The site on this target sets a mixed chemical problem. Much of it is greasy helix surface, which rewards close-fitting nonpolar side chains, but lysines and arginines are scattered through it and can punish or reward whatever sits beside them. Next to the helices are loops with an exposed tryptophan and stretches of open backbone. A binder has to satisfy all three at once: oily surface, positive charge and loop.

The target is the STAS domain-containing protein from Insolitispirillum peregrinum: MVEINRSGTEIRLTFDRRQTLAEAEQTKDHLMAALSAGDVQTVWLDCMPTDEMDISFLQLLLAARKMGQARGIAVSLTAPATDALADTLARAGLARPGDGGKGWFDSFWAGGQG

The binder is a 70-residue minibinder, and its starting sequence is: MIEKEIEEIAKKYLGLEKLEKKMKLDDGMSIFIFKDKNGNEHIFVMPDSEEGLKDFKKLAKILKDFYKNQ

In silico complex, binder last:
Amino acid sequence: MVEINRSGTEIRLTFDRRQTLAEAEQTKDHLMAALSAGDVQTVWLDCMPTDEMDISFLQLLLAARKMGQARGIAVSLTAPATDALADTLARAGLARPGDGGKGWFDSFWAGGQG
Amino acid sequence: MIEKEIEEIAKKYLGLEKLEKKMKLDDGMSIFIFKDKNGNEHIFVMPDSEEGLKDFKKLAKILKDFYKNQ
């Protein structure tokens, strides 16, 4: 499940405990809704509650970031990837070199400041 | 063989023309890199298997709305 919180031109999406391929269509719908809302400058992705995820979740977040870039909307993690998200990045080869990555690390996973 | 199917799925649902690079990871996983028509890279990771291909197709159909609205 995804909670949506809006404050001015910022929307915060909070992802629940499980974000796998089984949940991907619902997750996609919430991401699309946030990116399609009027007067949005920033979408914050809070993955702190998520403790079970697969590679599909990573792909959804990257796709949302790319769509935001095309629309002039900043899409950022609320914090650097930790725990379950970091483990998933490592399994996918997307972690920093030295953390199991193959050099495909994207600064997106380091999080941002709002 | 699986590379051709991945290309077909990515082209059909995501509008990504050609698989640019494949890189093998540990544990039977592979990174697949596509370029879009603007030259931007799109990175997908999946098991290099028929099950991984089936999951990728499901995911691509879901991702379609992000790519279609670019």

All structures and outcomes here are computed, not measured: each change in binding reflects how a structure prediction model rated that variant's interface.

In the starting model, three binder strands face the target's loops and nearby helix surface, around I55, A92, G93, K102 and W104. The binder's second helix lies against target helices, near L21, K28, M32, Q59 and M67. Each candidate below changes the baseline, meaning the most favorable design so far by prediction.

The first candidate was K58W + D65W, both on the binder's second helix. K58 rested against target L21, while D65 formed a salt bridge with target K28 and touched M32. The pair is predicted to be severely damaging, and the baseline stayed as it was. The model gave no trustworthy placement for either tryptophan, so new contacts cannot be read. Losing the negative partner for K28 while adding two bulky rings may have contributed.

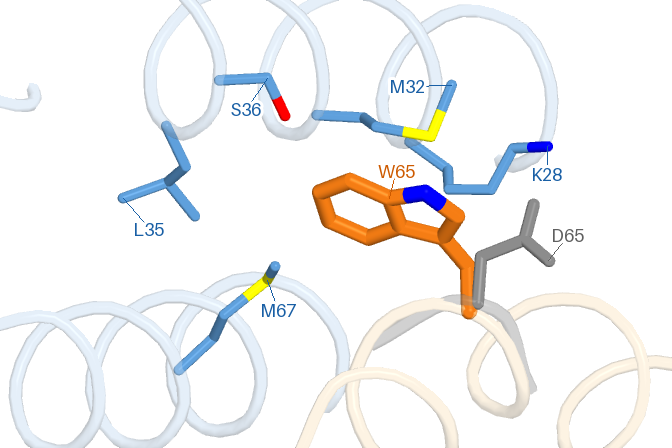
Close-up of binder D65W, with the old side chain in gray, the new one in orange and target residues K28, M32, L35, S36 and M67 in blue. These views use one predicted model apiece and draw its polar contacts as dashes; a bond that most other predictions lack is treated as absent in the text.

Next came L25I + V45L, on strands 1 and 3. L25 touched target A92, G93 and K102; V45 sat against I55 and A92. Predicted binding is weaker, so neither substitution was kept. I25 held on only to A92, while L45 kept both of its neighbors. Elsewhere, binder M23 and I33 lost W104 and M29 lost I55, although F44 gained Q59. Since both swaps stay nonpolar, altered fit is a likelier cause than altered polarity.

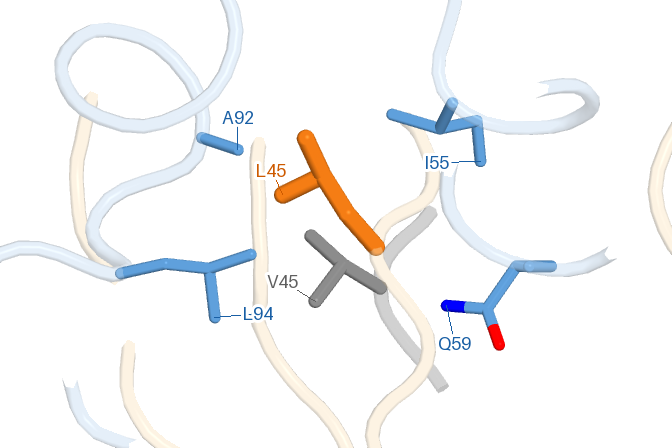
Close-up of binder V45L, with target residues I55, Q59, A92 and L94.

I31F + H42Y followed. I31, on strand 2, made only slight contact with target A92, G93 and W104, and H42, on strand 3, lay against K66. The pair is predicted to be tolerated, with essentially no change, and the baseline was retained. F31 reached L94 and W104, and Y42 stayed on K66. Binder F66 gained L60 and Y67 gained A63, but L25 lost G93 and D65 lost M32. Gains and losses may simply have offset each other.

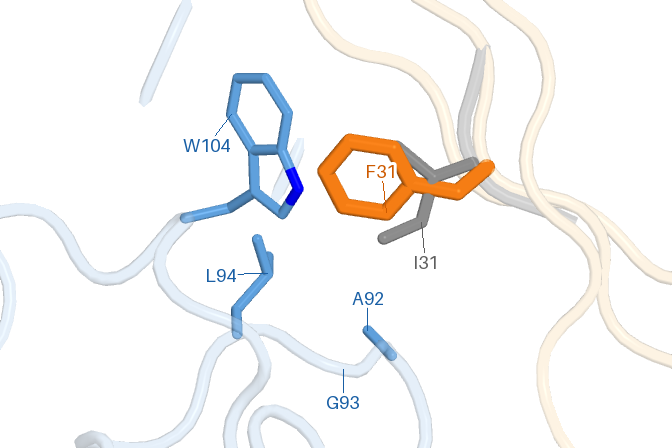
Close-up of binder I31F, with target residues A92, G93, L94 and W104.

L59P + Y67R changed two positions on helix 2. L59 touched target S56 and Q59; Y67 only grazed A63. This candidate strongly underperforms in silico, and the baseline did not move. Neither new residue was placed with confidence. Proline fits poorly inside a helix, and R67 adds positive charge near a lysine-bearing surface, so either could be at fault.

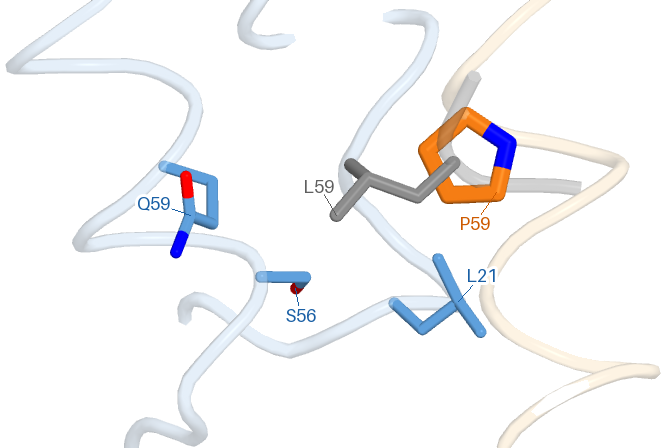
Close-up of binder L59P, with the variant laid onto the earlier design's pose and target residues L21, S56 and Q59 drawn.

In D27N + I43V, the first position is a loop residue that had no steady target contact. I43, on strand 3, touched target W104, and its backbone hydrogen-bonded to Q59. The pair is predicted to be advantageous, and both substitutions joined the baseline. N27's side chain now hydrogen-bonded to the backbone of R91. V43 kept W104 but lost the Q59 bond, and binder I31 gained G93. The new bond from N27 is a plausible contributor, though the two changes were not separated.

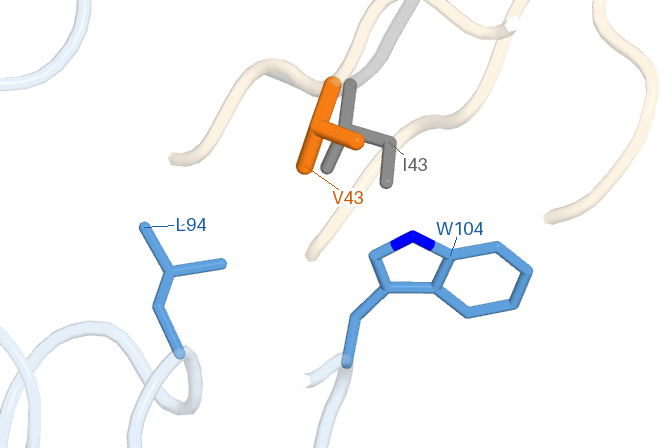
Close-up of binder I43V, with target residues L94 and W104.

H42D + F66I was built on that design. H42 still lay against target K66, and F66, on helix 2, touched K28, L31, M32, A63, A64 and M67. Predicted binding is stronger, and both changes were carried forward. D42 formed a salt bridge with K66, a natural match of opposite charges. I66 kept K28, M32, A63 and M67 while giving up L31 and A64. Binder D65 and Q70 gained contact with K28 and K66, respectively; L59 lost L21 and L63 lost Q59. The new charge pair probably helped, but the share due to I66 is unknown.

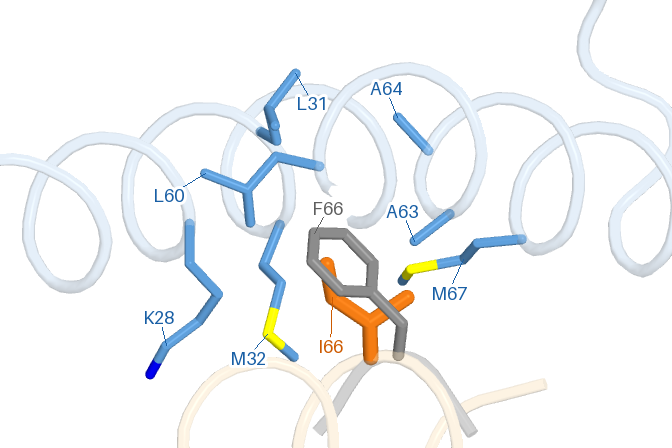
Close-up of binder F66I, with target residues K28, L31, M32, L60, A63, A64 and M67.

D55Q + L63Y came next, both on helix 2. D55 touched target L21, and L63 touched L60. The combination is computed to be unfavorable, leaving the baseline intact. Q55 barely reached L21. Y63 touched A24, Q59 and L60, and its side chain hydrogen-bonded to the backbone of S56. Binder L25, V45 and Y67 also gained contacts, while D65 lost its packing against K28. This tally does not explain the weaker prediction.

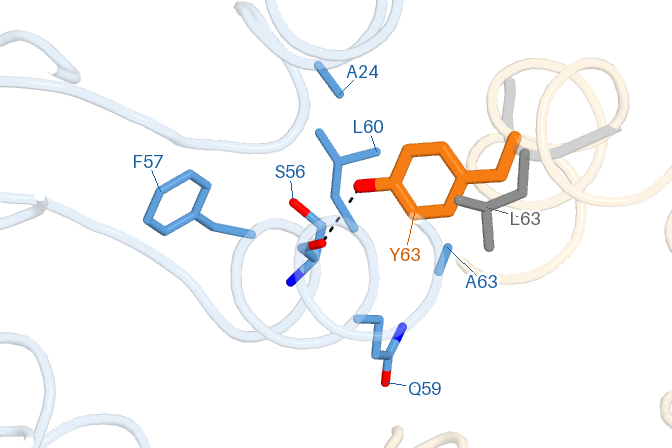
Close-up of binder L63Y, with target residues A24, S56, F57, Q59, L60 and A63.

L25F + V43I altered two strand residues, L25 against target K102 and V43 against W104. This candidate underperforms in silico, so the leucine and valine remained. F25 met G93 instead, and I43 met L62 instead. Binder M23 lost both G103 and W104, and I31 lost G93, against one gain, Q70 on M67. The larger side chains may have disturbed the fit around the target's tryptophan.

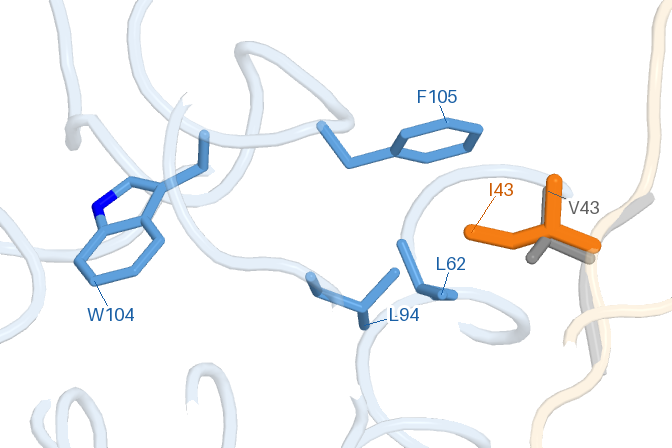
Close-up of binder V43I, with target residues L62, L94, W104 and F105.

In L25P + I66D, L25 again started against target K102, and I66 lay among K28, M32, A63 and M67. Predicted binding is far weaker, and neither change was adopted. P25 touched G93. D66 formed a salt bridge with K28 and kept M32 and M67, but lost A63. Burying a charge among nonpolar neighbors probably cost more than the salt bridge returned, although the proline on strand 1 could also have done harm.

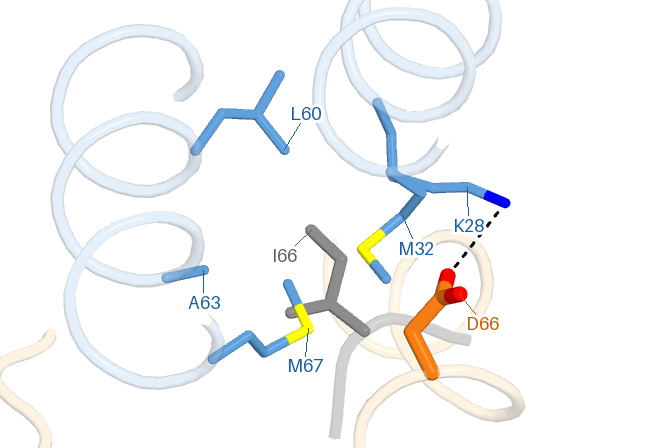
Close-up of binder I66D, with target residues K28, M32, L60, A63 and M67.

M29G + I31T + L59I combined two strand 2 positions with one on helix 2. M29 touched target I55; I31 touched G93, G103 and W104; L59 touched S56 and Q59. The trio is predicted to be highly damaging, and the baseline held. G29 had no steady contact. T31's side chain hydrogen-bonded to the backbone of A92 in place of its former packing, and I59 met L21 and S56. Loss of nonpolar bulk on strand 2 is a reasonable suspect, but the changes came together.

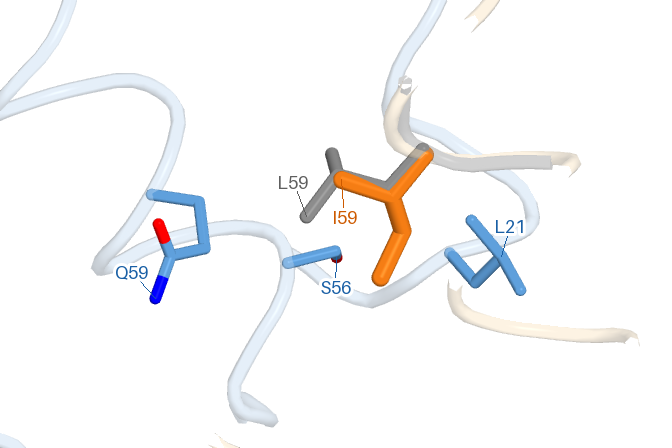
Close-up of binder L59I, with target residues L21, S56 and Q59.

N27P + D55M + K58R followed. N27's side chain was bonded to the backbone of target R91, while D55 and K58 both touched L21. Predicted binding is weaker, and all three original residues stayed. P27 made no steady contact, M55 barely reached L21, and R58 remained against it. Binder M23 lost G103 and W104, and M29 lost I55. Proline's side chain cannot make the hydrogen bond that asparagine made, which may account for part of the loss.

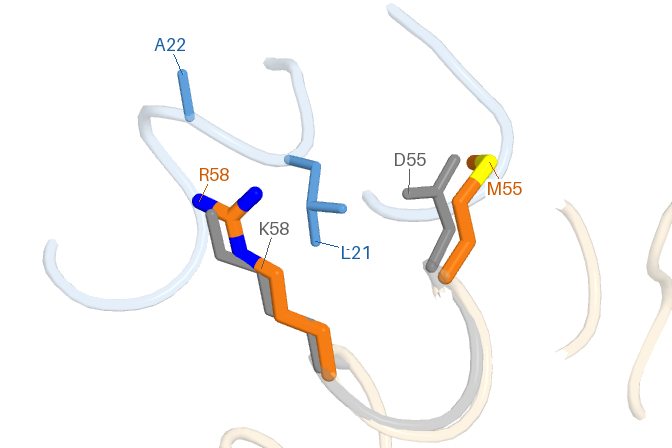
Close-up of binder K58R and D55M, with target residues L21 and A22.

M23Q + M29G + Q70E was another triple. M23 touched target G103 and W104, M29 touched I55, and Q70, near the binder's end, lay against K66. The result is computed to be strongly unfavorable, and nothing was kept. Q23 and G29 had no steady contacts. E70 did form a salt bridge with K66, yet that did not rescue the candidate. The lost nonpolar contacts on the strands probably outweighed it.

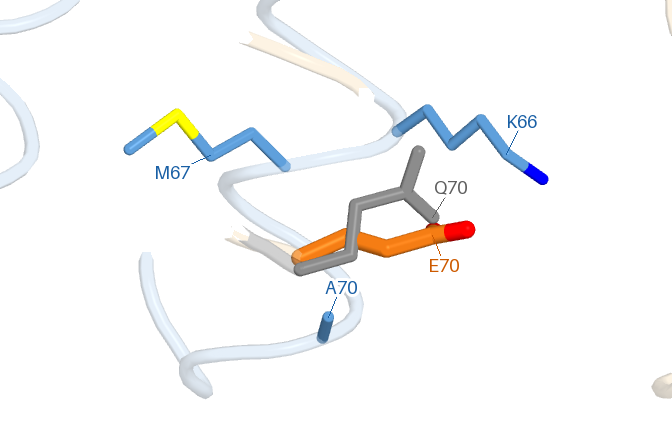
Close-up of binder Q70E, with target residues K66, M67 and A70.

M29S + I33V + L63F began from M29 against target I55, I33 against W104 and L63 against L60. The set falls far below the baseline in silico and was set aside. S29 made no steady contact, while V33 stayed on W104. F63 spread over Q59, L60 and A63, but binder D65 lost packing on K28. Serine is small and polar, a poor replacement for methionine beside an isoleucine; the other two changes may also have mattered.

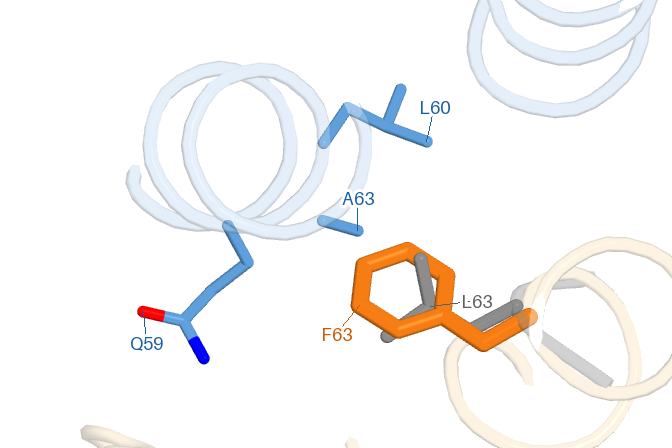
Close-up of binder L63F, with target residues Q59, L60 and A63.

L25Y + L63W + Y67Q changed one strand and two helix positions. L25 touched target K102, L63 touched L60, and Y67 touched K66. Predicted binding is drastically weaker, and the baseline was unaffected. None of the new side chains had a reliable placement, so contacts cannot say which one was responsible. The added bulk of W63 is one possible source of trouble.

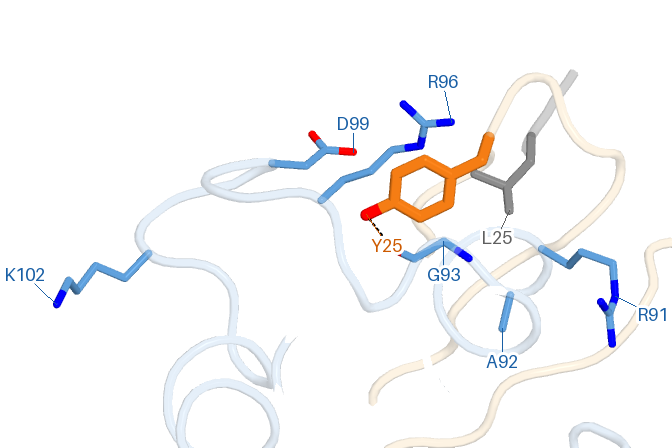
Close-up of binder L25Y, with target residues R91, A92, G93, R96, D99 and K102.

F44G + L59E + I66V came next. F44, on strand 3, only grazed target Q59; L59 touched S56 and Q59; I66 touched K28, M32, A63 and M67. The trio is predicted to be severely damaging and was not carried forward. G44 still grazed Q59, E59 kept only S56, and V66 preserved every contact of I66. Binder V43 and L63 even gained contacts. A charged glutamate in place of a nonpolar leucine is a likely problem, but not a proven one.

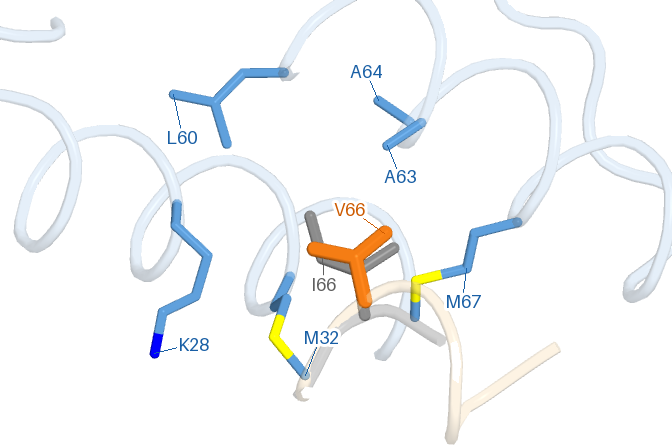
Close-up of binder I66V, with target residues K28, M32, L60, A63, A64 and M67.

K21I + L25Y + K58R began with K21 grazing target W104, L25 against K102 and K58 against L21. This candidate is computed to be unfavorable, and the baseline remained. I21 lost its slight contact, and R58 stayed on L21. Y25 touched G93, and its side chain hydrogen-bonded to that residue's backbone. Binder M23 and I31 both lost G103. The contacts offer no clear reason why the new bond failed to compensate.

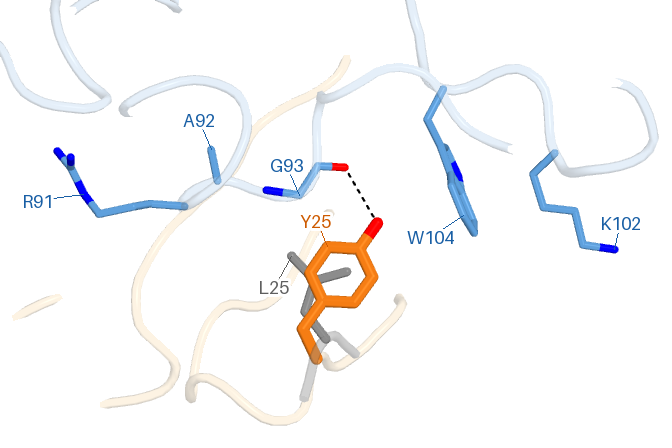
Close-up of binder L25Y, with target residues R91, A92, G93, K102 and W104.

In M23I + V45T + Q70T, M23 touched target G103 and W104, V45 touched I55, A92 and L94, and Q70 touched K66. The trio outperforms the baseline in silico, and all three substitutions were adopted. I23 shifted to K102. T45 kept I55 and A92, and its side chain hydrogen-bonded to the backbone of A92. T70 touched K66 and M67. Other gains included a bond from V43's backbone to Q59, while binder N69 lost contacts with M32 and R71. Threonine's mix of a methyl and a hydroxyl group suits this spot and may have helped.

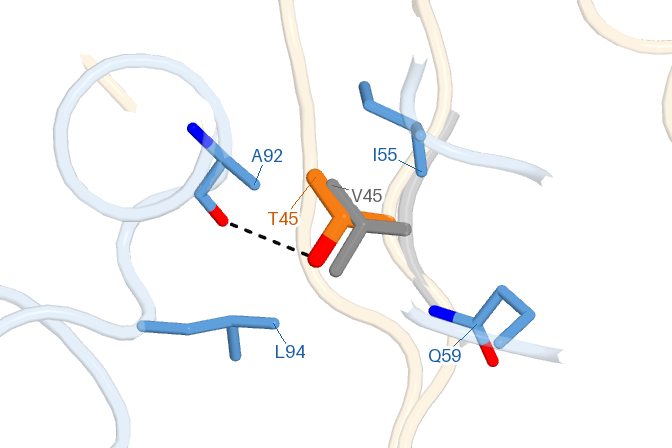
Close-up of binder V45T, with target residues I55, Q59, A92 and L94.

M29Y + D55L + Y67F changed M29, which touched target I55, D55, which touched L21, and Y67, which touched K66. Predicted binding is stronger, and the baseline took on all three. Y29 only grazed I55, R91 and A92. L55 moved from L21 to target I55, and F67 stayed on K66. Binder T45 gained L94 and D65 gained M32, while L25 lost G93. Replacing a charged aspartate with leucine beside a nonpolar isoleucine is a plausible source of the gain.

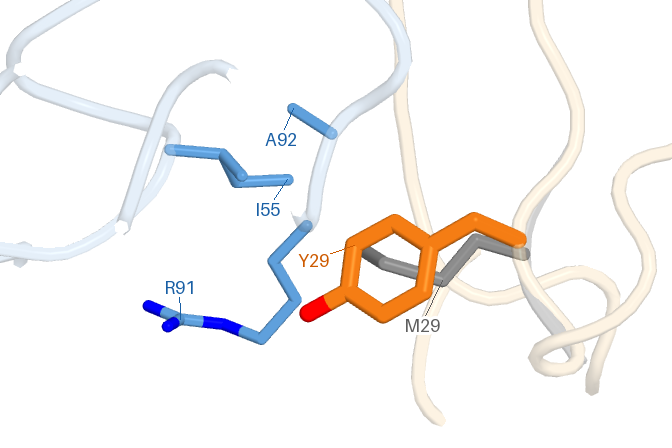
Close-up of binder M29Y, with target residues I55, R91 and A92.

K24S + I31A + I62Y altered K24, which grazed target K102, I31, which touched G93, G103 and W104, and I62, on helix 2 against A24 and K28. Predicted binding is weaker, so the baseline stood. S24 had no steady contact, and A31 barely reached W104. Y62 kept A24 and K28 and added E25. Binder N27 also lost its bond to R91, and E41 lost W104. Shrinking I31 probably weakened the grip on the loops, though the three effects cannot be divided.

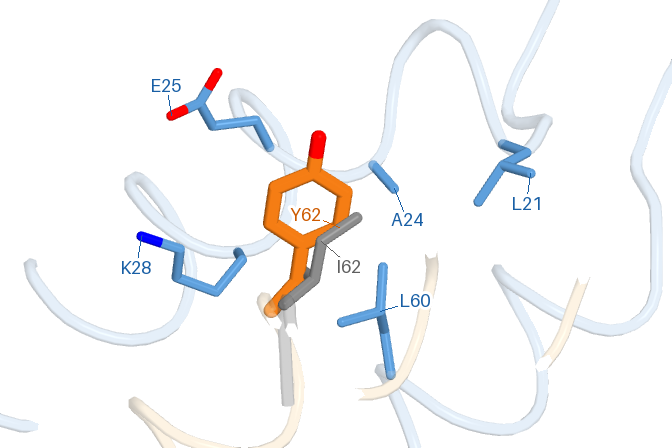
Close-up of binder I62Y, with target residues L21, A24, E25, K28 and L60.

The overall best design therefore carries M23I, D27N, M29Y, H42D, I43V, V45T, D55L, F66I, Y67F and Q70T, and its predicted binding is far stronger than the starting design's. Its sequence is: MIEKEIEEIAKKYLGLEKLEKKIKLDNGYSIFIFKDKNGNEDVFTMPDSEEGLKLFKKLAKILKDIFKNT

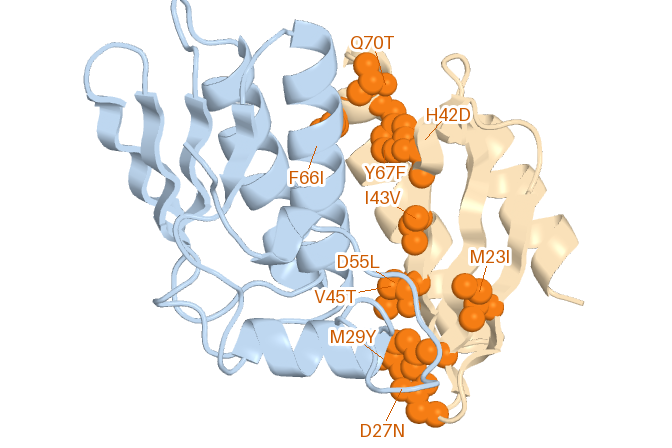
The whole final complex, with the target in pale blue, the binder in pale orange and the side chains that differ from the start shown as orange spheres.

What does this target want from a binder? On the helical side, the predictions favor medium-sized nonpolar residues: L59 near target S56 and Q59, I62 near A24 and K28, L63 near Q59 and L60, and I66 among K28, M32, A63 and M67. Every candidate that altered L59 or L63 scored worse, including those with larger aromatic rings at 63, but always alongside other changes. At 55, leucine appeared in a favorable set, whereas glutamine and methionine appeared in unfavorable ones.

On the loop side, I31, I33 and V43 meet W104, and L25 and I23 meet K102. Every replacement of L25 came in a losing set. Position 31 tolerated phenylalanine, but threonine and alanine came with weaker predictions. At 29, glycine and serine appeared only in much weaker candidates, while tyrosine was accepted despite slight contact.

Polar groups help most plausibly where they have a definite partner: N27 with the backbone of R91, T45 with the backbone of A92, D42 with K66, and D65 with K28. A salt bridge is no guarantee, since D66 and E70 each made one in strongly disfavored sets. The predictions favor keeping charge out of the greasy center, avoiding proline at the positions where it appeared, and not judging a design by its number of contacts. Because most substitutions traveled together, these are preferences to test one at a time, not settled rules.